# An antibody Fv at the C-terminal end of an orphan protein

We start with an antibody Fv whose two chains sit across the C-terminal stretch of our target, an orphan protein. Every structure here is predicted, and every verdict on binding is computed from those structures rather than measured.

The target sequence: MSYPKIIIYNEEIEIAHQQSDVDCFLYGISEHEQKNVRVLEESGTYHTLLGKACQPLSADELGVYVKHYLANEGQCCLSKIQQLSPQQAFDLLAIN

The starting design: VH: DVQLQESGPSLVKPSQTLSLTCSVTGDSITSNGWSWIRKFPGNRLEYMGFVDGDGGTYYNPSLKSRISITRDTSKNQYYLDLNSVTTEDTATYYCANDIDGYWGQGTLVTVSA VL: DIVLTQSPATLSVTPGNSVSLSCRASQSVSRFLHWYQQKSHESPRLLIKYAKILNSGIPSRFSGSGSGTDFTLSINSVETEDFGMYFCQQTFSDIDTFGGGTKLEIK

This is the structural model for those sequences.
């Protein structure tokens, strides 16, 4: 299991550099709802927390979720971000 | 592989409109932001503006209402119109993909009587 | 506008030596600072994105550091093909701005 990886729940998204980042993201998400968490690997593949393949986000959805994350971090001028590939999302998020 | 190529006149007279075309291959211009940037004699760079994937535009206030960026998604091309040019608009004009940092080769436009 | 000040304006170096180029922003741009190389008659080439991320296809002798207002591009063991202009770009604010450049030339 390699890092970094991107963790997604509903419209919330975050990059994890280690397991404790994943645990922090999952805090407050019930065990029942954790089945709806998606993990995006650097290879571009999506899976559940248990490793089962799952439906990818579209490029539009990934763009929206990353834009929300960056806006919450205080970034402005996000109008240039519309559609993101997995690699572009990692570039934008992996800085921290 | 994303490639951008500028085309248009190399000489424009003062008070005329400078019109350039950027032809894009390897990506859709509906994906993210696509910009125009110019380099003046003396190597100063200026970000002129962009068109986003939905067709929205943003322009550098220094160019005020002289600039217009449009696109034709069926040709995968976007365009620069710069009105009322003067000799101070002489520069090398680049089109660029904002998110990945690909630039075209650049085209020198000289504004001269 | 966010002003990017690059120093030195010209840097002379013997191939094989290492150099550092500075870019200073007039206000914080966080990590949204990028480095380009431009050789004569060529398009700009993205080297480093988001202050520290090496762009695909760029030799590992290039690296970036910094955050906020002070940024550095480092070239370990300069090669003859590295001579040319280097400039920084910020994408933090509504309007991108660029540094004035550093010319890297053979000593």
């Amino acid at each position: 299991m390699s890092y970094p990886k991107i963790i997604i729940y509903n419209e919330e998204i975050e990059i994890a550099h280690q397991q404790s980042d994943v645990d922090c993201f999952l805090y407050g998400i019930s065990e029942h709802e954790q089945k709806n968490v998606r993990v995006l690997e650097e290879s571009g593949t999506y899976h559940t927390l248990l490793g089962k393949a799952c439906q990818p986000l579209s490029a539009d959805e990934l763009g929206v979720y990353v834009k929300h994350y960056l806006a919450n971090e205080g970034q402005c001028c996000l109008s240039k971000i519309q559609q993101l590939s997995p690699q572009q999302a990692f570039d934008l998020l992996a800085i921290n | 592989d994303v490639q951008l190529q500028e085309s248009g006149p190399s000489l424009v007279k003062p008070s005329q409109t400078l019109s350039l075309t950027c032809s894009v291959t390897g990506d859709s211009i509906t994906s993210n932001g696509w910009s125009w940037i110019r380099k003046f004699p003396g190597n100063r760079l200026e970000y002129m503006g962009f068109v986003d994937g939905d067709g929205g535009t943003y322009y550098n206030p220094s160019l005020k209402s002289r600039i217009s960026i449009t696109r034709d998604t069926s040709k995968n091309q976007y365009y620069l119109d710069l009105n009322s040019v003067t000799t101070e608009d002489t520069a090398t004009y680049y089109c660029a993909n904002d998110i990945d940092g690909y630039w075209g080769q650049g085209t020198l436009v000289t504004v001269s009587a | 506008d966010i002003v990017l000040t690059q120093s030195p304006a010209t840097l002379s170096v013997t191939p094989g030596n290492s150099v550092s180029l500075s870019c200073r922003a007039s206000q914080s741009v966080s990590r949204f600072l990028h480095w380009y190389q431009q050789k004569s008659h060529e398009s700009p080439r993205l080297l480093i994105k988001y202050a520290k991320i090496l762009n695909s296809g760029i030799p590992s002798r290039f690296s970036g550091s910094g955050s906020g207002t002070d940024f550095t591009l480092s070239i370990n063991s300069v090669e003859t093909e590295d001579f040319g202009m280097y400039f920084c770009q910020q994408t933090f604010s509504d309007i991108d701005t660029f540094g004035g450049g550093t010319k890297l030339e053979i000593k």

Binder residues carry HC or LC, for heavy or light chain, and are numbered sequentially along each chain. Residues without a prefix belong to the target.

The heavy chain follows a target loop, with HC S31, N32 and G33 hydrogen-bonding to the backbone between K80 and Q83. K80 forms salt bridges with HC D98 and LC D96. Nearby, CDR-H3 meets Q88, CDR-L2 lies against the helical residues D91 and L92, and CDR-L3 reaches Q75 and C77.

We compare each variant with the reference, meaning the best design so far. For now, that is the starting design.

## Around Q88 and the K80–Q83 loop

We begin with HC D100G and LC F32E. The aspartate hydrogen-bonds to Q88, and the phenylalanine rests against Q75. Predicted binding deteriorates sharply versus the reference, and no reliable pose emerges. Deleting a polar contact could be costly, as could putting a charge where a ring packed, but we cannot separate the two.

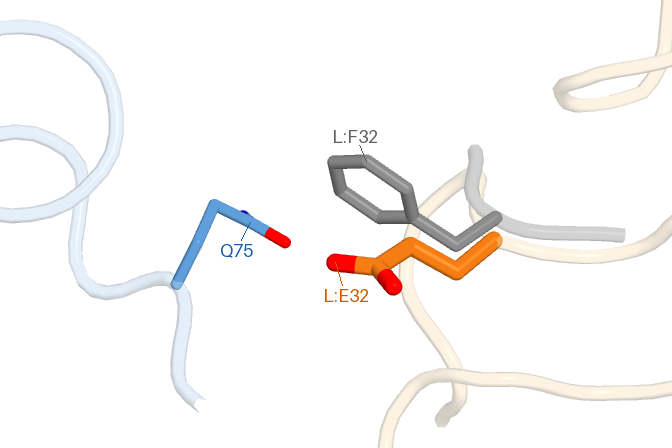
LC F32E beside Q75, overlaid on the earlier pose, with the old side chain gray, the new one orange and target residues blue. Here and below, any dashes link polar atoms that lie close in one sampled model; the text goes by what most predictions agree on, which may be fewer bonds.

Next is HC I99L, in CDR-H3, where isoleucine packs against Q88. If tested, it should come out behind the reference. Leucine still meets Q88, but HC S31 and N32 lose their bonds to the target backbone. New hydrogen bonds form to Q83 and Q75, while HC D54 approaches the like-charged D60. Moving one methyl branch apparently shifts how the whole antibody sits.

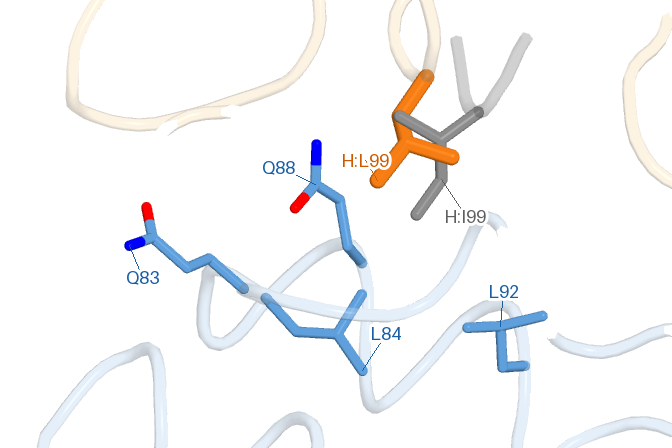
HC I99L with Q83, L84, Q88 and L92.

HC N32K replaces the CDR-H1 asparagine that bonds to the backbone of Q82 and Q83. The change is predicted to be strongly unfavorable for binding, and the complex has no dependable pose. A long, charged lysine probably cannot reproduce the close hydrogen bonding of a short amide.

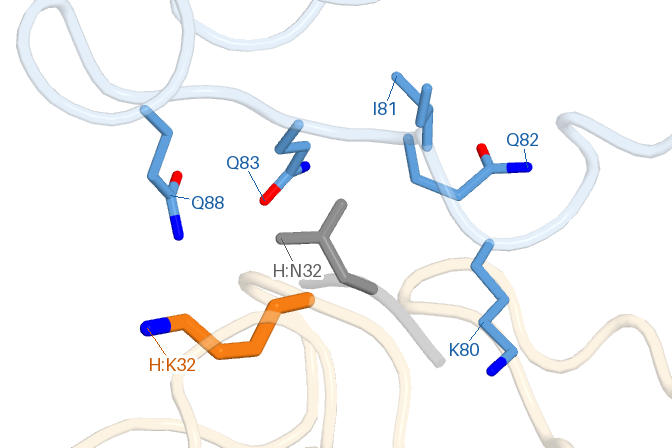
HC N32K with the K80–Q83 loop and Q88.

## The light-chain face

Now take LC K49Y with LC F92M. The framework lysine forms a salt bridge with D91, and the CDR-L3 phenylalanine leans on Q75. The model suggests that the pair leaves affinity far lower than before, with the antibody's placement uncertain. Tyrosine cannot supply the positive charge that D91 pairs with, a plausible cost, though methionine may contribute too.

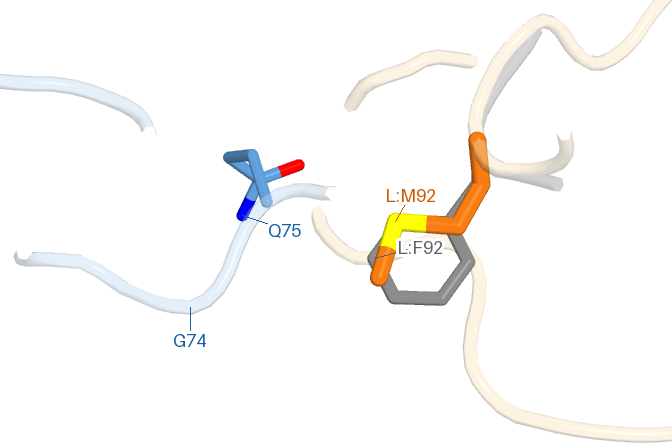
LC F92M near G74 and Q75, overlaid on the earlier pose.

In CDR-L1, LC R31L and LC F32I replace side chains lying against I95 and Q75, respectively. These changes severely compromise predicted affinity, and no convincing pose results. Two aliphatic residues may fit this partly polar surface poorly, but we cannot blame either alone.

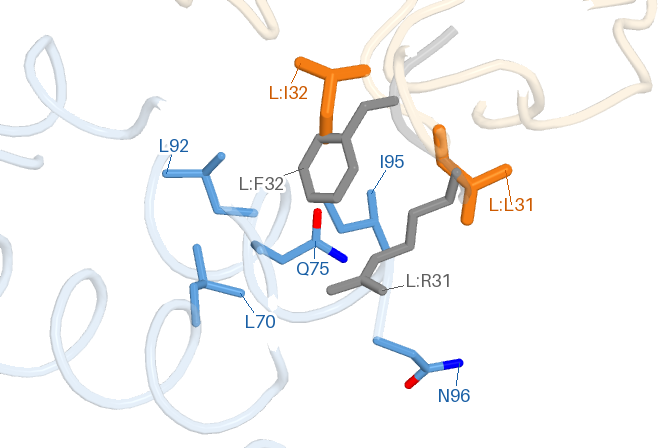
LC R31L and LC F32I with L70, Q75, L92, I95 and N96.

## The heavy chain at Q82 and Q88

HC G53S and HC D54T alter two CDR-H2 residues that only graze Q82. The predicted direction for binding is downward. Serine now packs against Q82 and hydrogen-bonds to it, while threonine stays peripheral. Elsewhere, HC D98 loses its salt bridge to K80. The local gain may come at the price of a disturbed fit nearby.

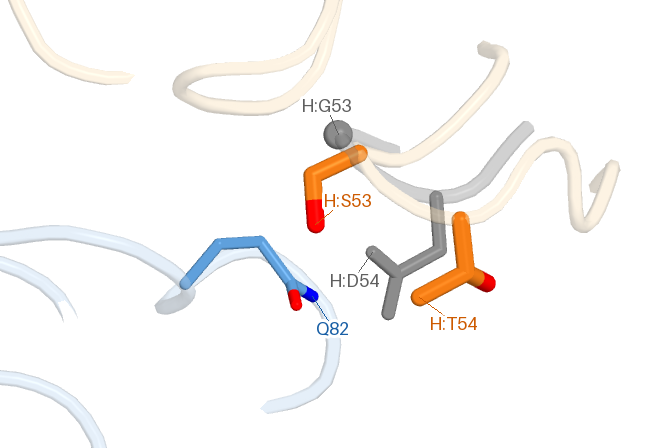
HC G53S and HC D54T beside Q82.

Consider HC I99V with LC F32L, at the residues packing against Q88 and Q75. Computed binding deteriorates greatly, and the pose is unresolved. Both side chains stay hydrophobic but shrink, so perhaps one or both no longer fill the available space.

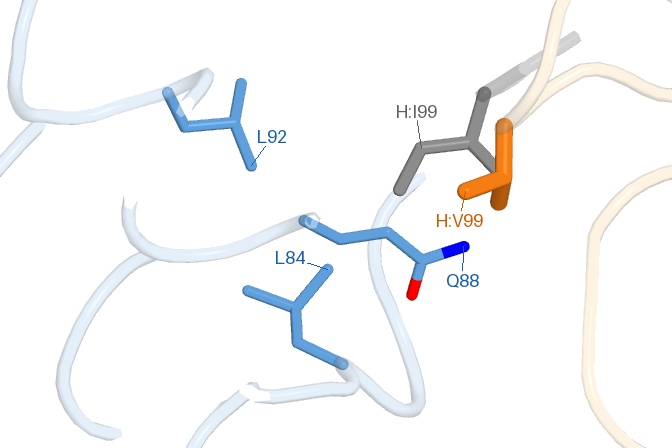
HC I99V with L84, Q88 and L92, overlaid on the earlier pose.

## Near the target's C-terminus

LC R31H and LC I53V change the arginine against I95 and the CDR-L2 isoleucine against D91. If tested, this variant should come out ahead of the reference. Histidine hydrogen-bonds to the backbone of L92 and packs on A94, while valine keeps the D91 contact. LC F32 also gains contact with L92, and LC S30 bonds to Q75. The compact polar ring may seat CDR-L1 better, although the credit belongs to the pair. We carry both changes into the new reference.

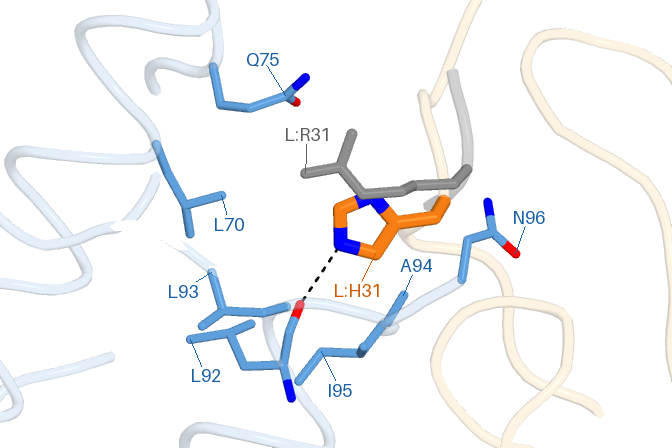
LC R31H with L70, Q75 and the L92–N96 stretch.

From there we try LC Y50T and LC F92K. The tyrosine covers D91 and L92, whereas the phenylalanine now just brushes Q75 and C77. The pair is modelled as highly unfavorable for binding and yields no trustworthy pose. Threonine probably cannot cover the helix as a ring does, though the added lysine could also matter.

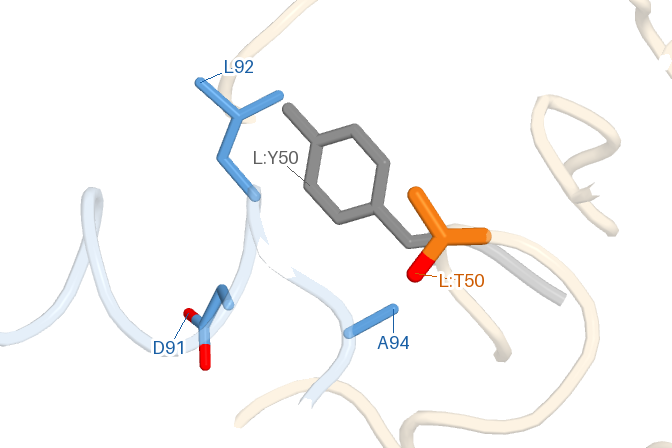
LC Y50T with D91, L92 and A94, overlaid on the earlier pose.

## The target loop and the helical flank

HC G33R and HC I99D replace the glycine whose backbone bonds to that of K80 and the isoleucine against Q88. The model suggests that affinity ends up much lower than before, with no settled pose. Arginine may crowd the close backbone approach, and aspartate brings charge into a packing site. Either could be responsible.

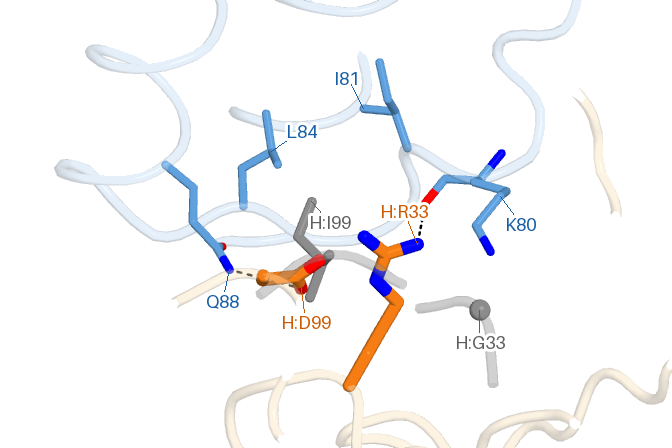
HC G33R and HC I99D with K80, I81, L84 and Q88.

HC D52Y changes a CDR-H2 residue that, in this reference, lightly touches S79 and Q82. The change compromises predicted affinity. Tyrosine packs on both residues, and the backbone of HC D54 gains a bond to Q82, but HC Y58 loses its contact with S79. The new ring may simply displace a neighbour that fitted better.

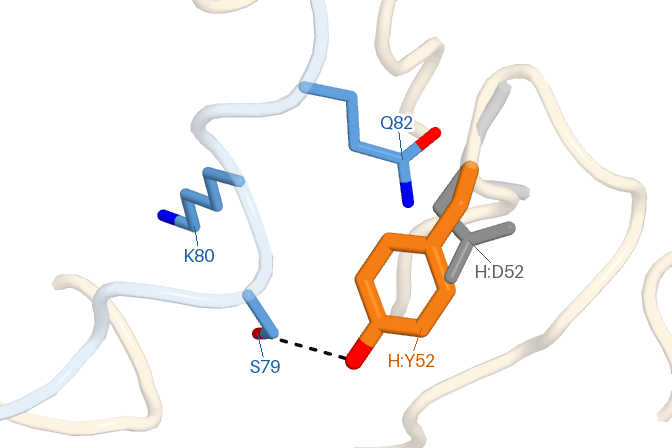
HC D52Y with S79, K80 and Q82.

Across in CDR-L2, LC K52L replaces a lysine that lies against A94 and N96 and hydrogen-bonds to the latter. Predicted binding heads steeply downward. Leucine finds no lasting contact, and three neighbouring contacts disappear: LC H31 with A94, LC F32 with L92, and LC V53 with D91. The lysine's reach and polar tip seem to hold this whole edge in place.

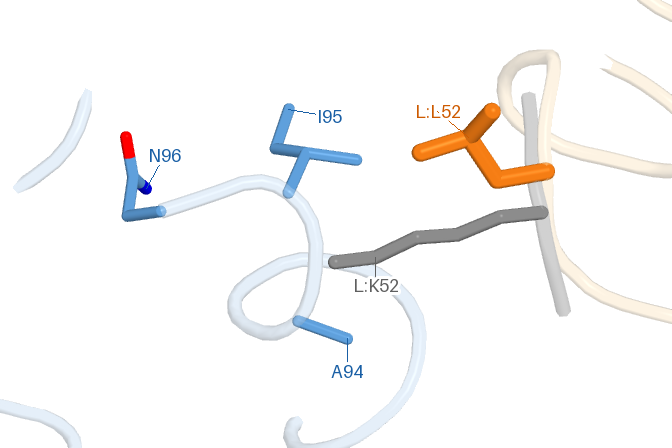
LC K52L with A94, I95 and N96.

Now we pair HC S31T with HC G53D. Here the serine skims Q82 and Q83, and the glycine's backbone bonds to Q82. Modelled binding deteriorates drastically, leaving no credible pose. Both changes add bulk beside Q82, and as with the earlier serine at HC 53, room may be limited.

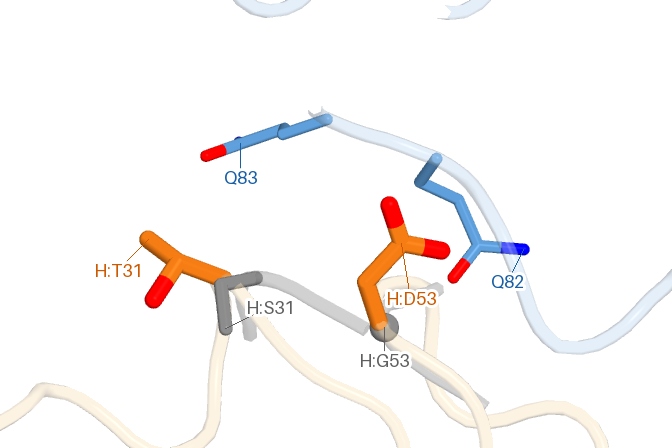
HC S31T and HC G53D near Q82 and Q83, overlaid on the earlier pose.

LC K49R with LC F92E revisits the lysine that packs and pairs with D91, and the ring at the fringe of Q75 and C77. If tested, this variant should fall far behind the reference. Its pose is unclear. Arginine preserves the charge, so its shape or the new glutamate may be the difficulty.

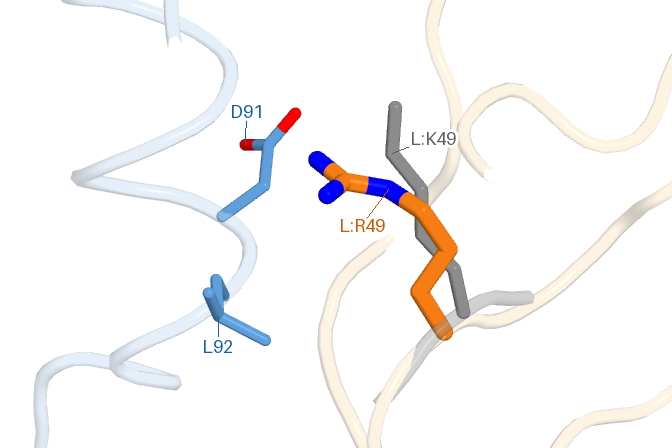
LC K49R with D91 and L92, overlaid on the earlier pose.

## CDR-L3 and the heavy-chain loops

LC D96S replaces the CDR-L3 aspartate that forms a salt bridge with K80. The change is predicted to be favorable for binding. Serine hydrogen-bonds to K80, HC Y47 gains packing against that lysine, and LC D94 bonds to the backbone of S79, although LC V53 slips off D91. With HC D98 already close by, K80 may be better served by a small neutral neighbour than by another acid. This variant becomes the reference.

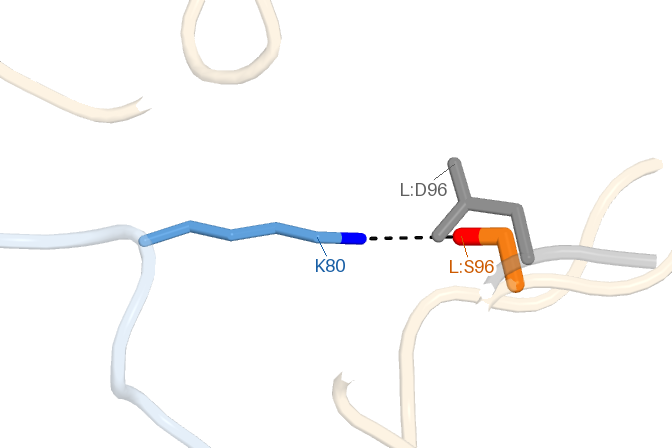
LC D96S beside K80.

In CDR-H3 we combine HC I99V and HC D100F. The isoleucine now packs on I81 and Q88, and the aspartate bonds to Q88. The model suggests far lower affinity than before and cannot place the antibody with confidence. Valine offers less packing surface and phenylalanine cannot make that hydrogen bond, so both are suspects.

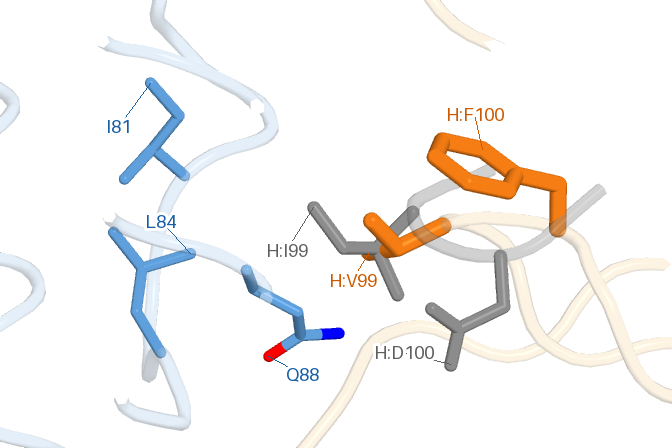
HC I99V and HC D100F with I81, L84 and Q88.

Next come HC W34Y and LC F92G. The CDR-H1 tryptophan has no persistent target contact, while the phenylalanine packs on Q75 and bonds to it through its backbone. Together the changes boost predicted affinity. Tyrosine likewise makes no lasting contact, and glycine only brushes Q75, C76 and C77. LC V53 returns to D91, but HC I99 leaves I81, and the bonds from LC D94 to the S79 backbone and LC S96 to K80 disappear. These contacts do not explain the gain, and neither change is isolated. We keep both in the reference.

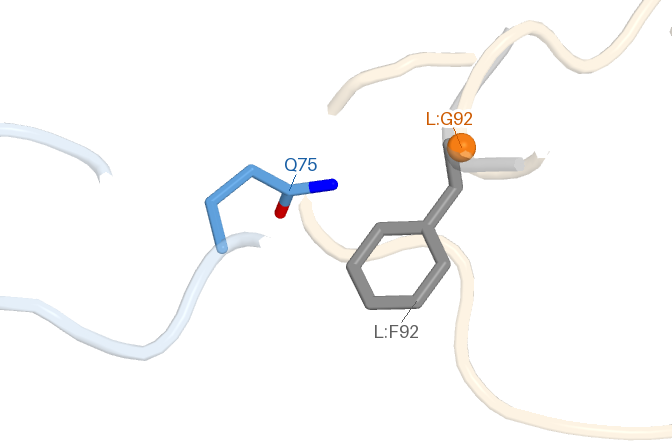
LC F92G beside Q75.

Next door, LC S93Y replaces a serine whose backbone bonds to K80. Predicted binding moves in neither direction to any clear degree. The backbone bond survives and tyrosine adds packing on C76, but LC F32 loses L78 and LC V53 loses D91. Gains and losses appear to cancel, so the serine stays.

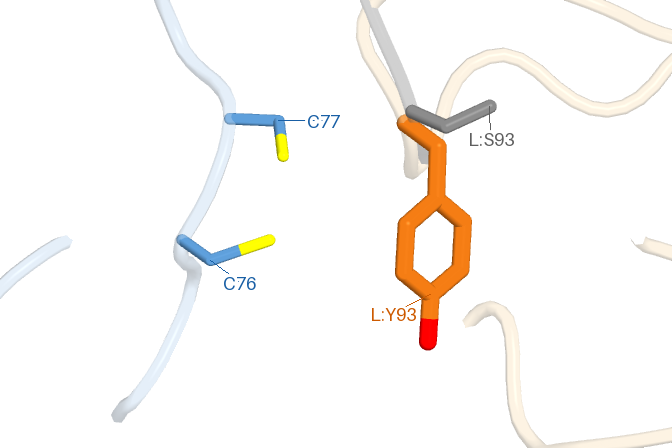
LC S93Y with C76 and C77.

## What this surface asks of a binder

The best design carries HC W34Y with LC R31H, I53V, F92G and D96S. It is predicted to bind far better than the start, with a confidently modelled interface.

Its sequence: VH: DVQLQESGPSLVKPSQTLSLTCSVTGDSITSNGYSWIRKFPGNRLEYMGFVDGDGGTYYNPSLKSRISITRDTSKNQYYLDLNSVTTEDTATYYCANDIDGYWGQGTLVTVSA VL: DIVLTQSPATLSVTPGNSVSLSCRASQSVSHFLHWYQQKSHESPRLLIKYAKVLNSGIPSRFSGSGSGTDFTLSINSVETEDFGMYFCQQTGSDISTFGGGTKLEIK

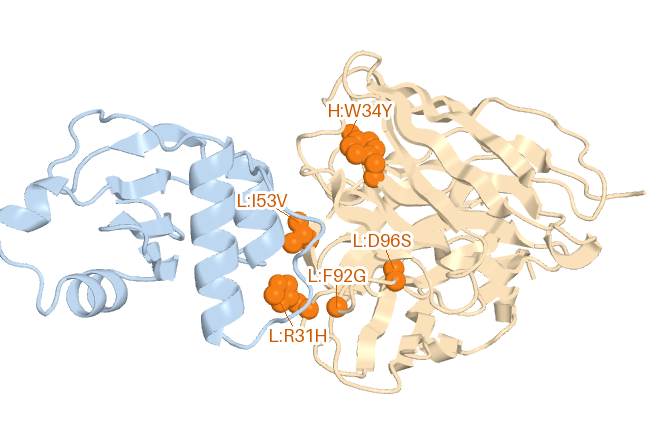
The final complex, with the target pale blue, the binder pale orange and side chains differing from the start as orange spheres.

Along the K80–Q83 loop, the predictions favor close backbone hydrogen bonding, with the short amide of HC N32 and glycines at HC 33 and 53. K80 is cradled by HC Y47, F50 and D98 and bonded by the backbone of LC S93 and D94. Beside it, neutral serine at LC 96 is preferred to aspartate. At Q88, they favor isoleucine at HC 99 over even leucine, alongside the hydrogen-bonding HC D100.

Around D91 to A94, the favored arrangement has LC K49 for charge pairing, rings at LC 32 and 50 for packing, histidine at LC 31 for a backbone bond, and a long, polar lysine at LC 52. Most of these were changed only in pairs, so the evidence is firmest for LC K52. Glycine at LC 92 works in company with HC Y34.

The predictions argue against adding bulk beside S79 and Q82, replacing the polar anchors with hydrophobic residues, and pursuing a new local contact that unseats its neighbours.